Mutating an antibody Fv against a DUF433 domain-containing protein

The surface that this antibody covers on its target, a DUF433 domain-containing protein from Actinomycetes, is built from helices and neighbouring loops. The helices present acidic side chains alongside alanine and leucine, while the loops contribute residues including arginine, methionine and tyrosine. Every structure and binding effect described here is inferred by computation, and none has been measured.

Target sequence: MNHPAPAFGVPAPVVAHLSPPQRRYPRDTPLLERIVVDPEIVHGRPVVRGTRMRVADVLALLAAGSSVAEILEDYPYLTEDDIRACLQYAAAQVDHAILITS

Starting antibody: VH: QVQLQESGPGLVAPSQSLSITCTVSGFSLRPYPINWVRQPPGKGLEWLGMIHVFLNTGYNSALKSRLSISKDNSKSQVFLKMNSLHTDDTARYYCARSRSTRMLYWGQGTTLTVSS VL: DIVLTQSPASLSASVGETVTITCRASGNIDSRLAWYQQKQGKSPQLLVYSASKLRDGVPSRFSGSGSGTQYSLKINSLQPEDFGSYYCQHRYGTLWTFGGGTKLEIK

Folding the sequences together gives this model.
Amino acid sequence: MNHPAPAFGVPAPVVAHLSPPQRRYPRDTPLLERIVVDPEIVHGRPVVRGTRMRVADVLALLAAGSSVAEILEDYPYLTEDDIRACLQYAAAQVDHAILITS
Amino acid sequence: QVQLQESGPGLVAPSQSLSITCTVSGFSLRPYPINWVRQPPGKGLEWLGMIHVFLNTGYNSALKSRLSISKDNSKSQVFLKMNSLHTDDTARYYCARSRSTRMLYWGQGTTLTVSS
Amino acid sequence: DIVLTQSPASLSASVGETVTITCRASGNIDSRLAWYQQKQGKSPQLLVYSASKLRDGVPSRFSGSGSGTQYSLKINSLQPEDFGSYYCQHRYGTLWTFGGGTKLEIK
């Protein structure tokens, strides 16, 4: 699936007033299509499509003990499927052998 | 260990501008909402504003025209700027990291005195 | 905007007594309320969130309760370290508000 040019020049629709989570996708979007890697967006860091929220940002919040509901309250432009997509992406990225020299 | 520490000029004359810095450590600043709260001497807590990722901000409506909150994730710093200072702006200023509906971690605060 | 009204504004009590501080919201806040303790010269510290959930490490003599527009913080068997000011707080979206505070003084 093609990613349009980043929404960096398109303001987040709820920048000054956060509301309940809003859906940005058709309901059937496969999880990995929700993650974008574009050199023009956050220096090529993996982000949730249509946002500047890095996969690493979501993982950091989870690791600090935030629940999914708490993350969605703080970041209402994310959806539960966006968070699952971050987890799926990260799992795939770390699923490789590590060379250990001893 | 999560730590926040405010620093500012201490004493400023009326009509001038203020900049207070919140320096954080023990966590990556980027994904965490940061709030500013002040407390005039002998009075209660007053929320000033909040900043998120992507510079999403909320401001106390009574102060919005004079406030600006920004941050530099690479320096682990959040900045509170306030213009057109008045003696009523004398207070202890705190930054606090929040999660969902609560402010979990607070700095120790820094005192600003606005006086001729 | 939601307004939080705390009562009483100040309270004197002895060590060992039980006290209750109230916070009334101008509209239904659905238990989205936190309580903070502030000792003089110190930063506020979170005690209770979601109306009744104790932050880890807070003594069990503290309890929060309430729903809708009426909320309370109860302190059983006051200790010398419990004296100070107490604030309730609510958040809606990016907007936060504090109650006016309750000052708890030792007799």

The prefixes H: and L: mark the antibody's heavy and light chains, and residues without a prefix belong to the target. Numbering is sequential along each chain. Each variant is made from the parent, the best design so far, and compared with it.

1. What would you expect histidine in place of H:Arg30 to do to the strength of binding, if anything? Prediction: probably weaken it. In CDR-H1, the arginine forms a salt bridge with Asp57, hydrogen-bonds to the Arg52 backbone and lies against Arg54 despite their like charges. Histidine offers only a hydrogen bond to Asp57. Although H:Val53 gains contact with Tyr77, H:Pro31 loses Leu61, and H:Tyr32 loses Ala60 and Ala64. A shorter, mostly neutral side chain seems to anchor this loop less well, and the parent stays.

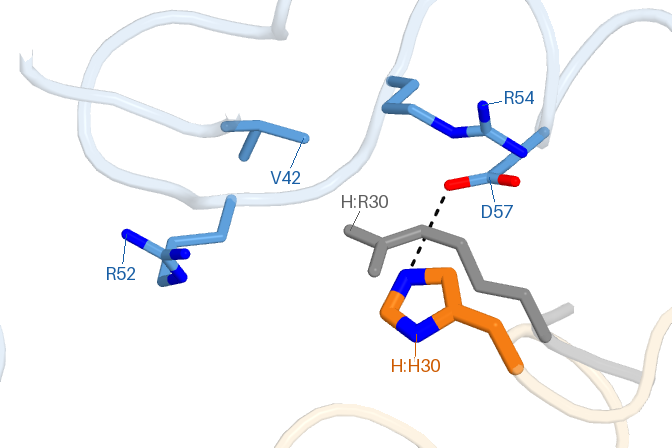
Histidine (new, orange) in place of H:Arg30 (old, gray), with target residues Val42, Arg52, Arg54 and Asp57 in blue. Throughout, dashed lines are the polar contacts of just the one model drawn; the description keeps to bonds found in a majority of the models.

2. Is glutamate in place of H:Arg30 expected to improve or worsen binding to the target? Prediction: worsen it greatly. The variant cannot be placed reliably on the target, so its contacts are unknown. An acid might look suited to nearby Arg52 and Arg54, but it would also face Asp57, the arginine's former partner. Pairing with Asp57 appears to matter more than relieving repulsion from Arg54.

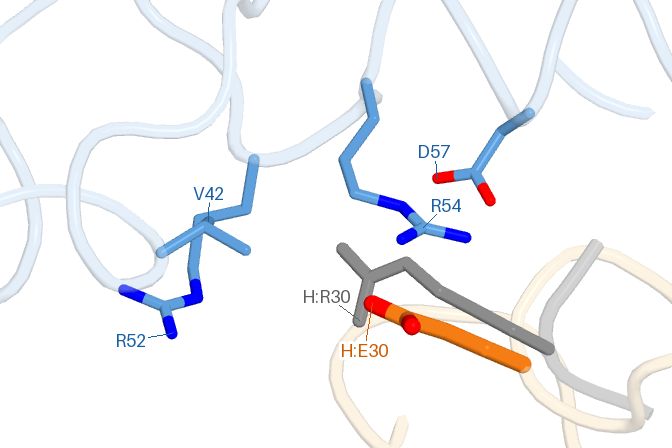
Glutamate in place of H:Arg30, laid onto the parent's pose near Arg52, Arg54 and Asp57.

3. True or false: tyrosine in place of H:Arg30 would boost the antibody's predicted affinity. Prediction: false; affinity falls sharply, and no dependable binding geometry emerges. Tyrosine has bulk and can donate a hydrogen bond, but cannot form the salt bridge to Asp57. Together, these replacements suggest that the position needs arginine's reach and positive charge, and H:Arg30 is retained.

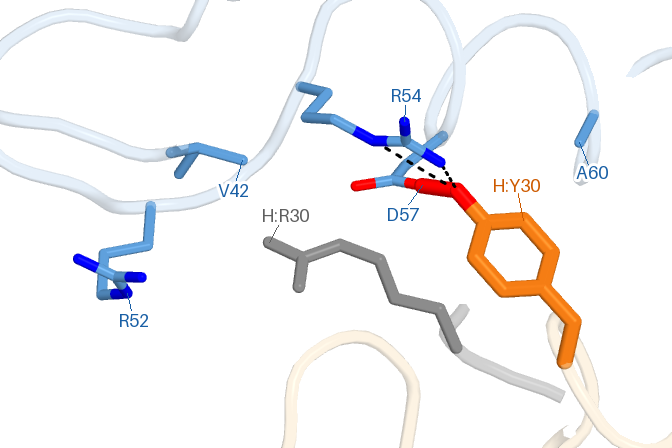
Tyrosine in place of H:Arg30, with Arg52, Arg54, Asp57 and Ala60.

4. True or false: relative to the parent, glutamine in place of H:Ser100 would favor modelled binding. Prediction: false; it would strongly disfavor binding. This CDR-H3 serine rests against Glu70, hydrogen-bonds to Glu73 and uses its backbone to bond to Asp74. With glutamine, the antibody's placement becomes uncertain. Both residues are polar, so the likely difficulty is fitting a longer side chain where the loop runs so close to the helix. The serine stays.

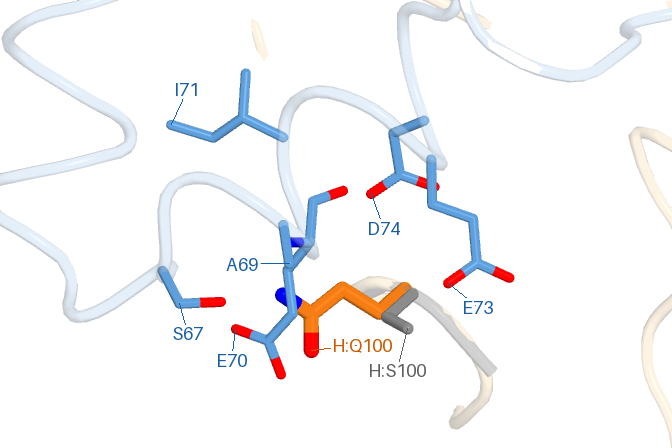
Glutamine in place of H:Ser100, laid onto the parent's pose beside Glu70, Glu73 and Asp74.

5. What effect, if any, would you expect alanine in place of H:Phe54 to have on binding strength? Prediction: probably almost none. The CDR-H2 ring touches Thr51, Arg52, Met53 and Tyr77, whereas alanine reaches only Arg52. H:Val53 picks up Met53, while H:His52 loses its hydrogen bond and packing with Asp74. The contacts do not readily explain why these losses cost so little, but the ring appears dispensable here. With nothing gained, the parent keeps its phenylalanine.

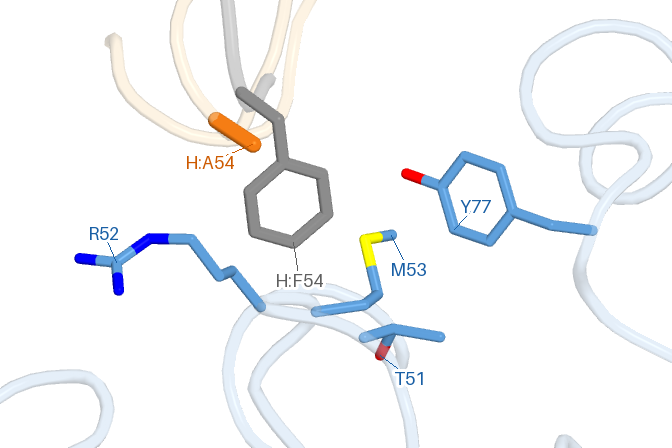
Alanine in place of H:Phe54, with Thr51, Arg52, Met53 and Tyr77.

6. Can you tell whether glycine in place of L:Thr94 improves or worsens computed binding? Prediction: neither; it looks neutral. Neither residue makes lasting contact with the target from this CDR-L3 position. The antibody shifts on the target, but removing a side chain with no partner plausibly costs little. The mutation is not carried forward.

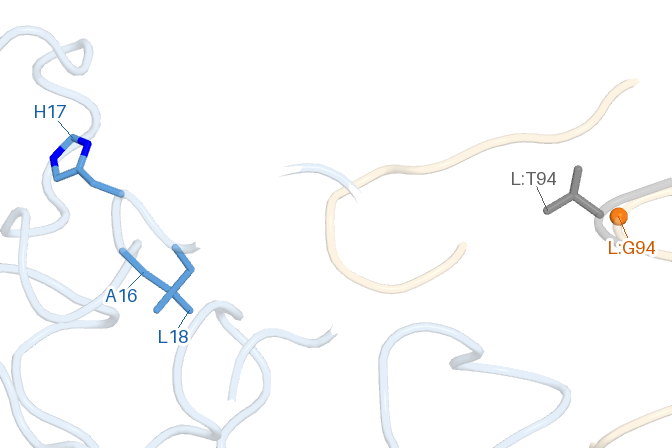
Glycine in place of L:Thr94, with Ala16, His17 and Leu18.

7. True or false: phenylalanine in place of L:Arg91 would raise the expected affinity for the target. Prediction: false; affinity drops steeply. The arginine reaches from CDR-L3 to form a salt bridge with Asp74, and the variant has no trustworthy bound arrangement. A nonpolar ring would presumably leave that carboxylate covered without a balancing charge. The arginine remains.

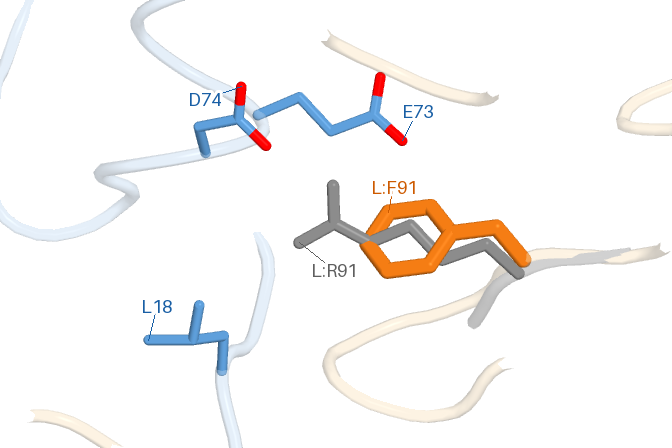
Phenylalanine in place of L:Arg91, laid onto the parent's pose near Leu18, Glu73 and Asp74.

8. True or false: compared with the parent, serine in place of H:Arg99 is predicted to favor binding. Prediction: false; it would heavily disfavor binding. This CDR-H3 arginine pairs with Glu70, lies along Ser66 and donates a hydrogen bond to the Ala64 backbone. The serine variant's position on the target is unresolved. A short, neutral side chain probably cannot span those partners, and the parent is unchanged.

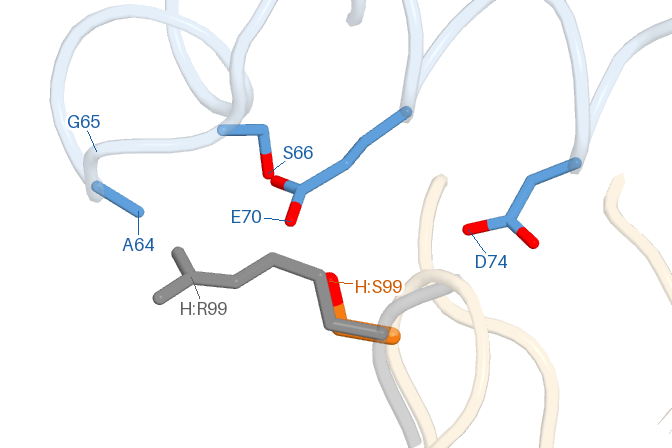
Serine in place of H:Arg99, with Ala64, Gly65, Ser66, Glu70 and Asp74.

9. How would you expect valine in place of L:Arg32 to change binding strength, if at all? Prediction: probably weaken it. The CDR-L1 arginine makes a salt bridge with Glu73, which valine cannot reproduce, and the variant's contacts are too uncertain to describe. The penalty is plain but smaller than for the mutation at L:Arg91, perhaps because this charge pair is less central. L:Arg32 stays.

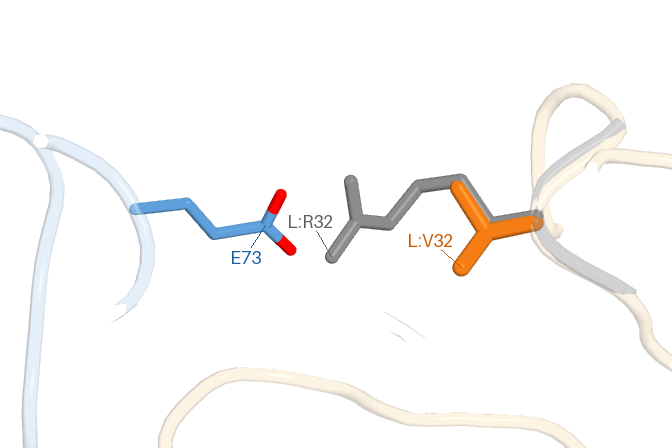
Valine in place of L:Arg32, laid onto the parent's pose beside Glu73.

10. Does serine in place of L:Gly93 improve or worsen predicted binding? Prediction: neither; binding looks about the same. The glycine has no persistent target contact, and serine adds none. As with neighbouring L:Thr94, this part of CDR-L3 seems to tolerate a modest change without benefiting from it, so the glycine is kept.

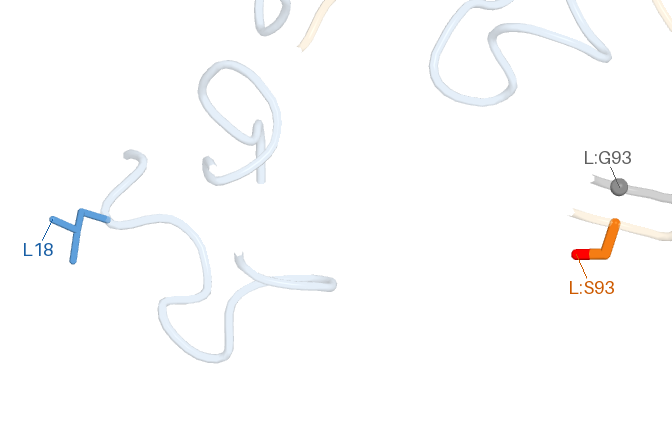
Serine in place of L:Gly93, with Leu18.

11. True or false: histidine in place of H:Ser100 would boost computed affinity. Prediction: false; affinity goes down. The antibody adopts a different pose, with histidine lying against Glu70 and Glu73 and hydrogen-bonding to Asp74, while serine's hydrogen bond to Glu73 is gone. Histidine fares less badly than glutamine, so size alone does not set the penalty. Still, both results suggest that the small serine fits best, and it remains.

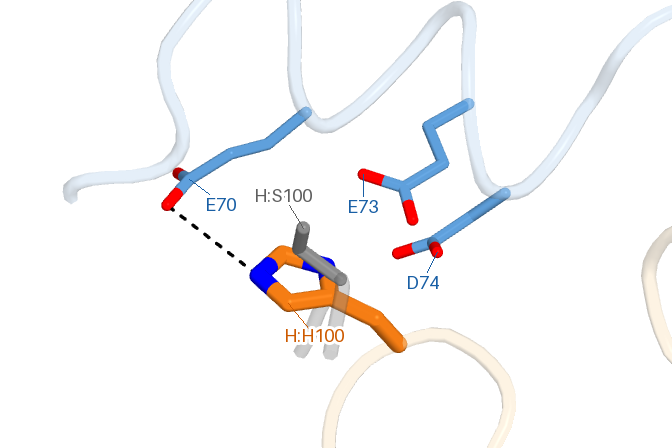
Histidine in place of H:Ser100, with Glu70, Glu73 and Asp74.

12. True or false: relative to the parent, glycine in place of H:Pro31 is expected to favor binding. Prediction: false; it would disfavor binding by a wide margin. The CDR-H1 proline sits against Asp57 and Leu61, with its backbone hydrogen-bonded to Tyr75. No convincing complex emerges for the variant. Glycine removes the ring's packing surface and frees the backbone, which may also unsettle adjacent H:Arg30. The proline is retained.

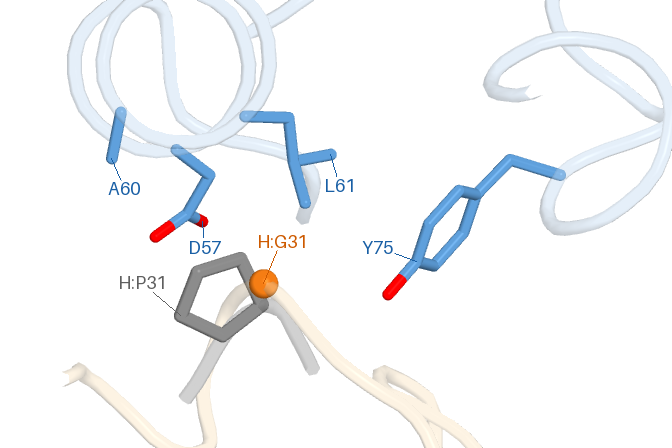
Glycine in place of H:Pro31, laid onto the parent's pose near Asp57, Ala60, Leu61 and Tyr75.

13. What would you expect asparagine in place of H:Arg99 to do to binding, if anything? Prediction: probably weaken it severely. The bound geometry is again uncertain. Asparagine can donate hydrogen bonds, but like serine it lacks the charge that complements Glu70 and the length with which arginine reaches Ala64. Polarity alone appears insufficient, and the arginine stays.

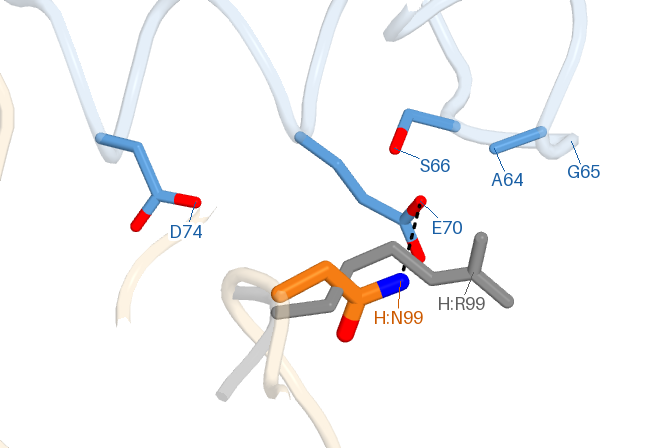
Asparagine in place of H:Arg99, with Ala64, Gly65, Ser66, Glu70 and Asp74.

14. Can you tell whether isoleucine in place of H:Val53 improves or worsens modelled binding? Prediction: it improves binding. The CDR-H2 valine touches only Tyr75. Isoleucine keeps that contact and, with a shift in pose, also meets Met53 and Asp57. Its extra carbon probably fills spare room while preserving the branched, nonpolar character of valine. This variant becomes the parent.

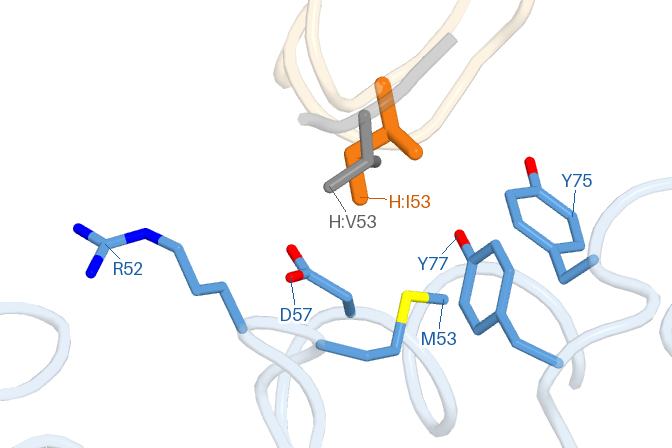
Isoleucine in place of H:Val53, with Arg52, Met53, Asp57, Tyr75 and Tyr77.

15. True or false: phenylalanine in place of H:His52 would increase predicted affinity. Prediction: true; affinity goes up. In the parent, this CDR-H2 histidine hydrogen-bonds to the Asp74 backbone and touches Tyr75. Phenylalanine instead rests against Asp74 as the antibody shifts. H:Pro33 now meets Asp74 too, and H:Ser100 trades its hydrogen bond with Glu73 for packing. A closer overall fit may outweigh the lost hydrogen bonds, especially as phenylalanine is easier to remove from water. The mutation joins H:Ile53 in the parent.

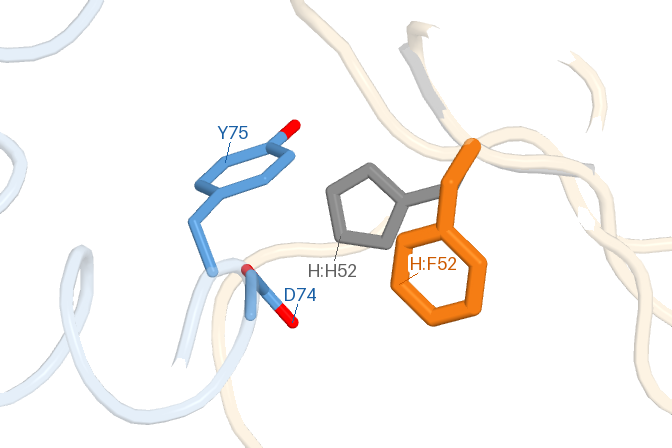
Phenylalanine in place of H:His52, with the earlier antibody laid onto the new pose beside Asp74 and Tyr75.

16. True or false: compared with the parent, phenylalanine in place of H:Tyr32 would favor computed binding. Prediction: true. The CDR-H1 tyrosine hydrogen-bonds to the Ala60 backbone and lies against Leu61 and Ala64. Phenylalanine gives up that bond but nestles against Ala60, Leu61 and Ala64, while H:Phe52 gains contact with Tyr75. On such a nonpolar patch, burying the hydroxyl may cost more than its hydrogen bond repays. This mutation is also carried forward.

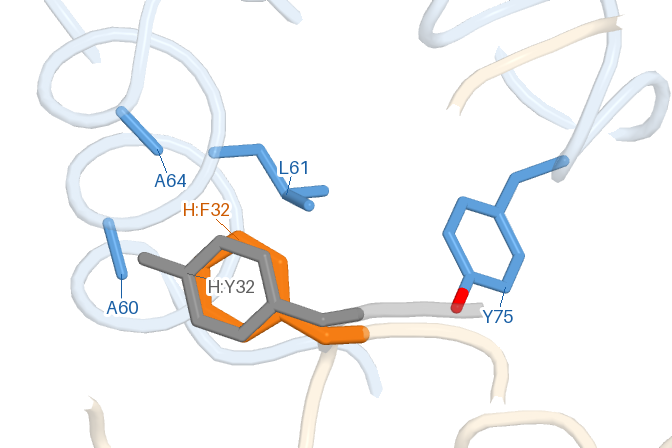
Phenylalanine in place of H:Tyr32, with Ala60, Leu61, Ala64 and Tyr75.

17. What change in binding strength, if any, would you expect from isoleucine in place of H:Pro33? Prediction: probably a weakening. Both residues touch Asp74 from CDR-H1, but with isoleucine H:Phe52 loses contact with Asp74 and Tyr75. H:Ser100 also reverts from packing against Glu73 to hydrogen-bonding with it. The larger side chain seems to disturb the fit of the CDR-H2 ring without finding a new partner of its own, so the proline stays.

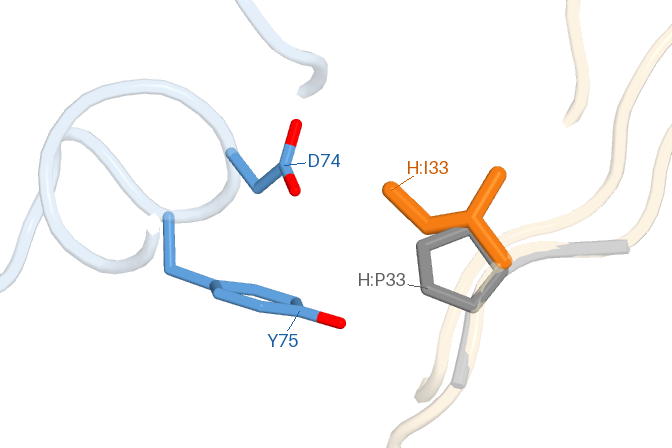
Isoleucine in place of H:Pro33, with Asp74 and Tyr75.

18. Is methionine in place of H:Ile34 predicted to improve or worsen binding? Prediction: neither; it looks neutral. This CDR-H1 position does not consistently touch the target with either residue. Exchanging one hydrophobic side chain for another of similar size probably leaves the binding surface much as it is, and the parent is kept.

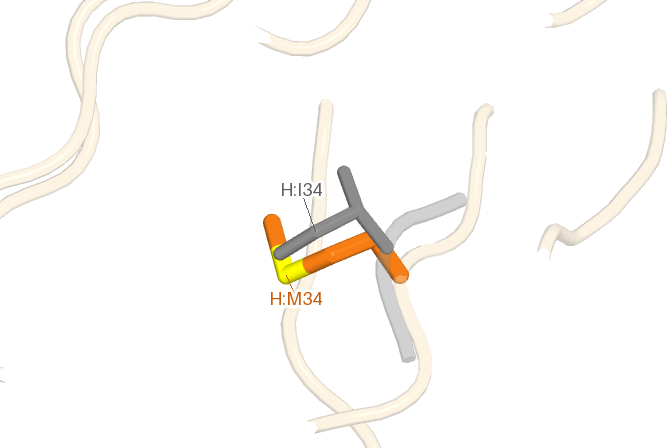
Methionine in place of H:Ile34, with no target residue close enough to be drawn.

The best design overall is variant 16, with phenylalanine in place of H:Tyr32, phenylalanine in place of H:His52 and isoleucine in place of H:Val53. It is predicted to bind far better than the starting antibody, and its interface is modelled with confidence.

Final antibody: VH: QVQLQESGPGLVAPSQSLSITCTVSGFSLRPFPINWVRQPPGKGLEWLGMIFIFLNTGYNSALKSRLSISKDNSKSQVFLKMNSLHTDDTARYYCARSRSTRMLYWGQGTTLTVSS VL: DIVLTQSPASLSASVGETVTITCRASGNIDSRLAWYQQKQGKSPQLLVYSASKLRDGVPSRFSGSGSGTQYSLKINSLQPEDFGSYYCQHRYGTLWTFGGGTKLEIK

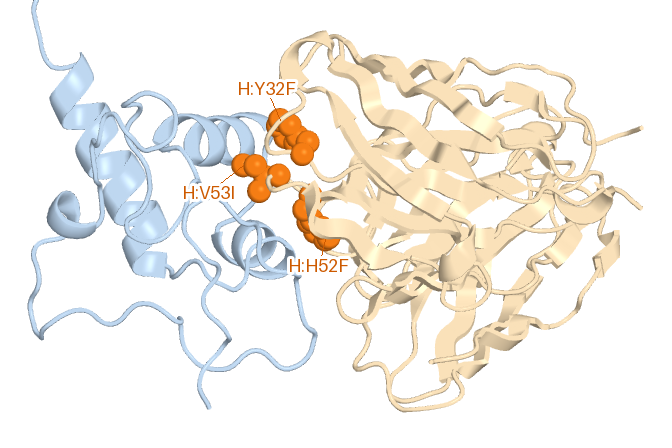
The whole final complex, with the target in pale blue, the antibody in pale orange and the side chains that differ from the start as orange spheres.

The predictions favor a binder that meets this target's acidic residues with arginines: H:Arg30 at Asp57, L:Arg32 at Glu73 and L:Arg91 at Asp74. H:Arg102 pairs with Glu70, although no variant tests it. Arginine is also favored at H:99, where in the final design it hydrogen-bonds to Ser66 and the Ala64 backbone and lies against Glu70 without its original salt bridge. Close to the helices, the preference is for compact residues: small, polar H:Ser100 and rigid H:Pro31 and H:Pro33.

The predicted gains come from modest changes toward nonpolar packing, with H:Phe32 over Ala60, Leu61 and Ala64, H:Phe52 against Asp74 and Tyr75, and H:Ile53 among Met53, Asp57 and Tyr75. The mutations tried at H:Ile34, H:Phe54, L:Gly93 and L:Thr94 make little difference. The predictions argue against removing or reversing the tested arginines' charges, enlarging H:Ser100, loosening the backbone at H:Pro31 or adding bulk at H:Pro33.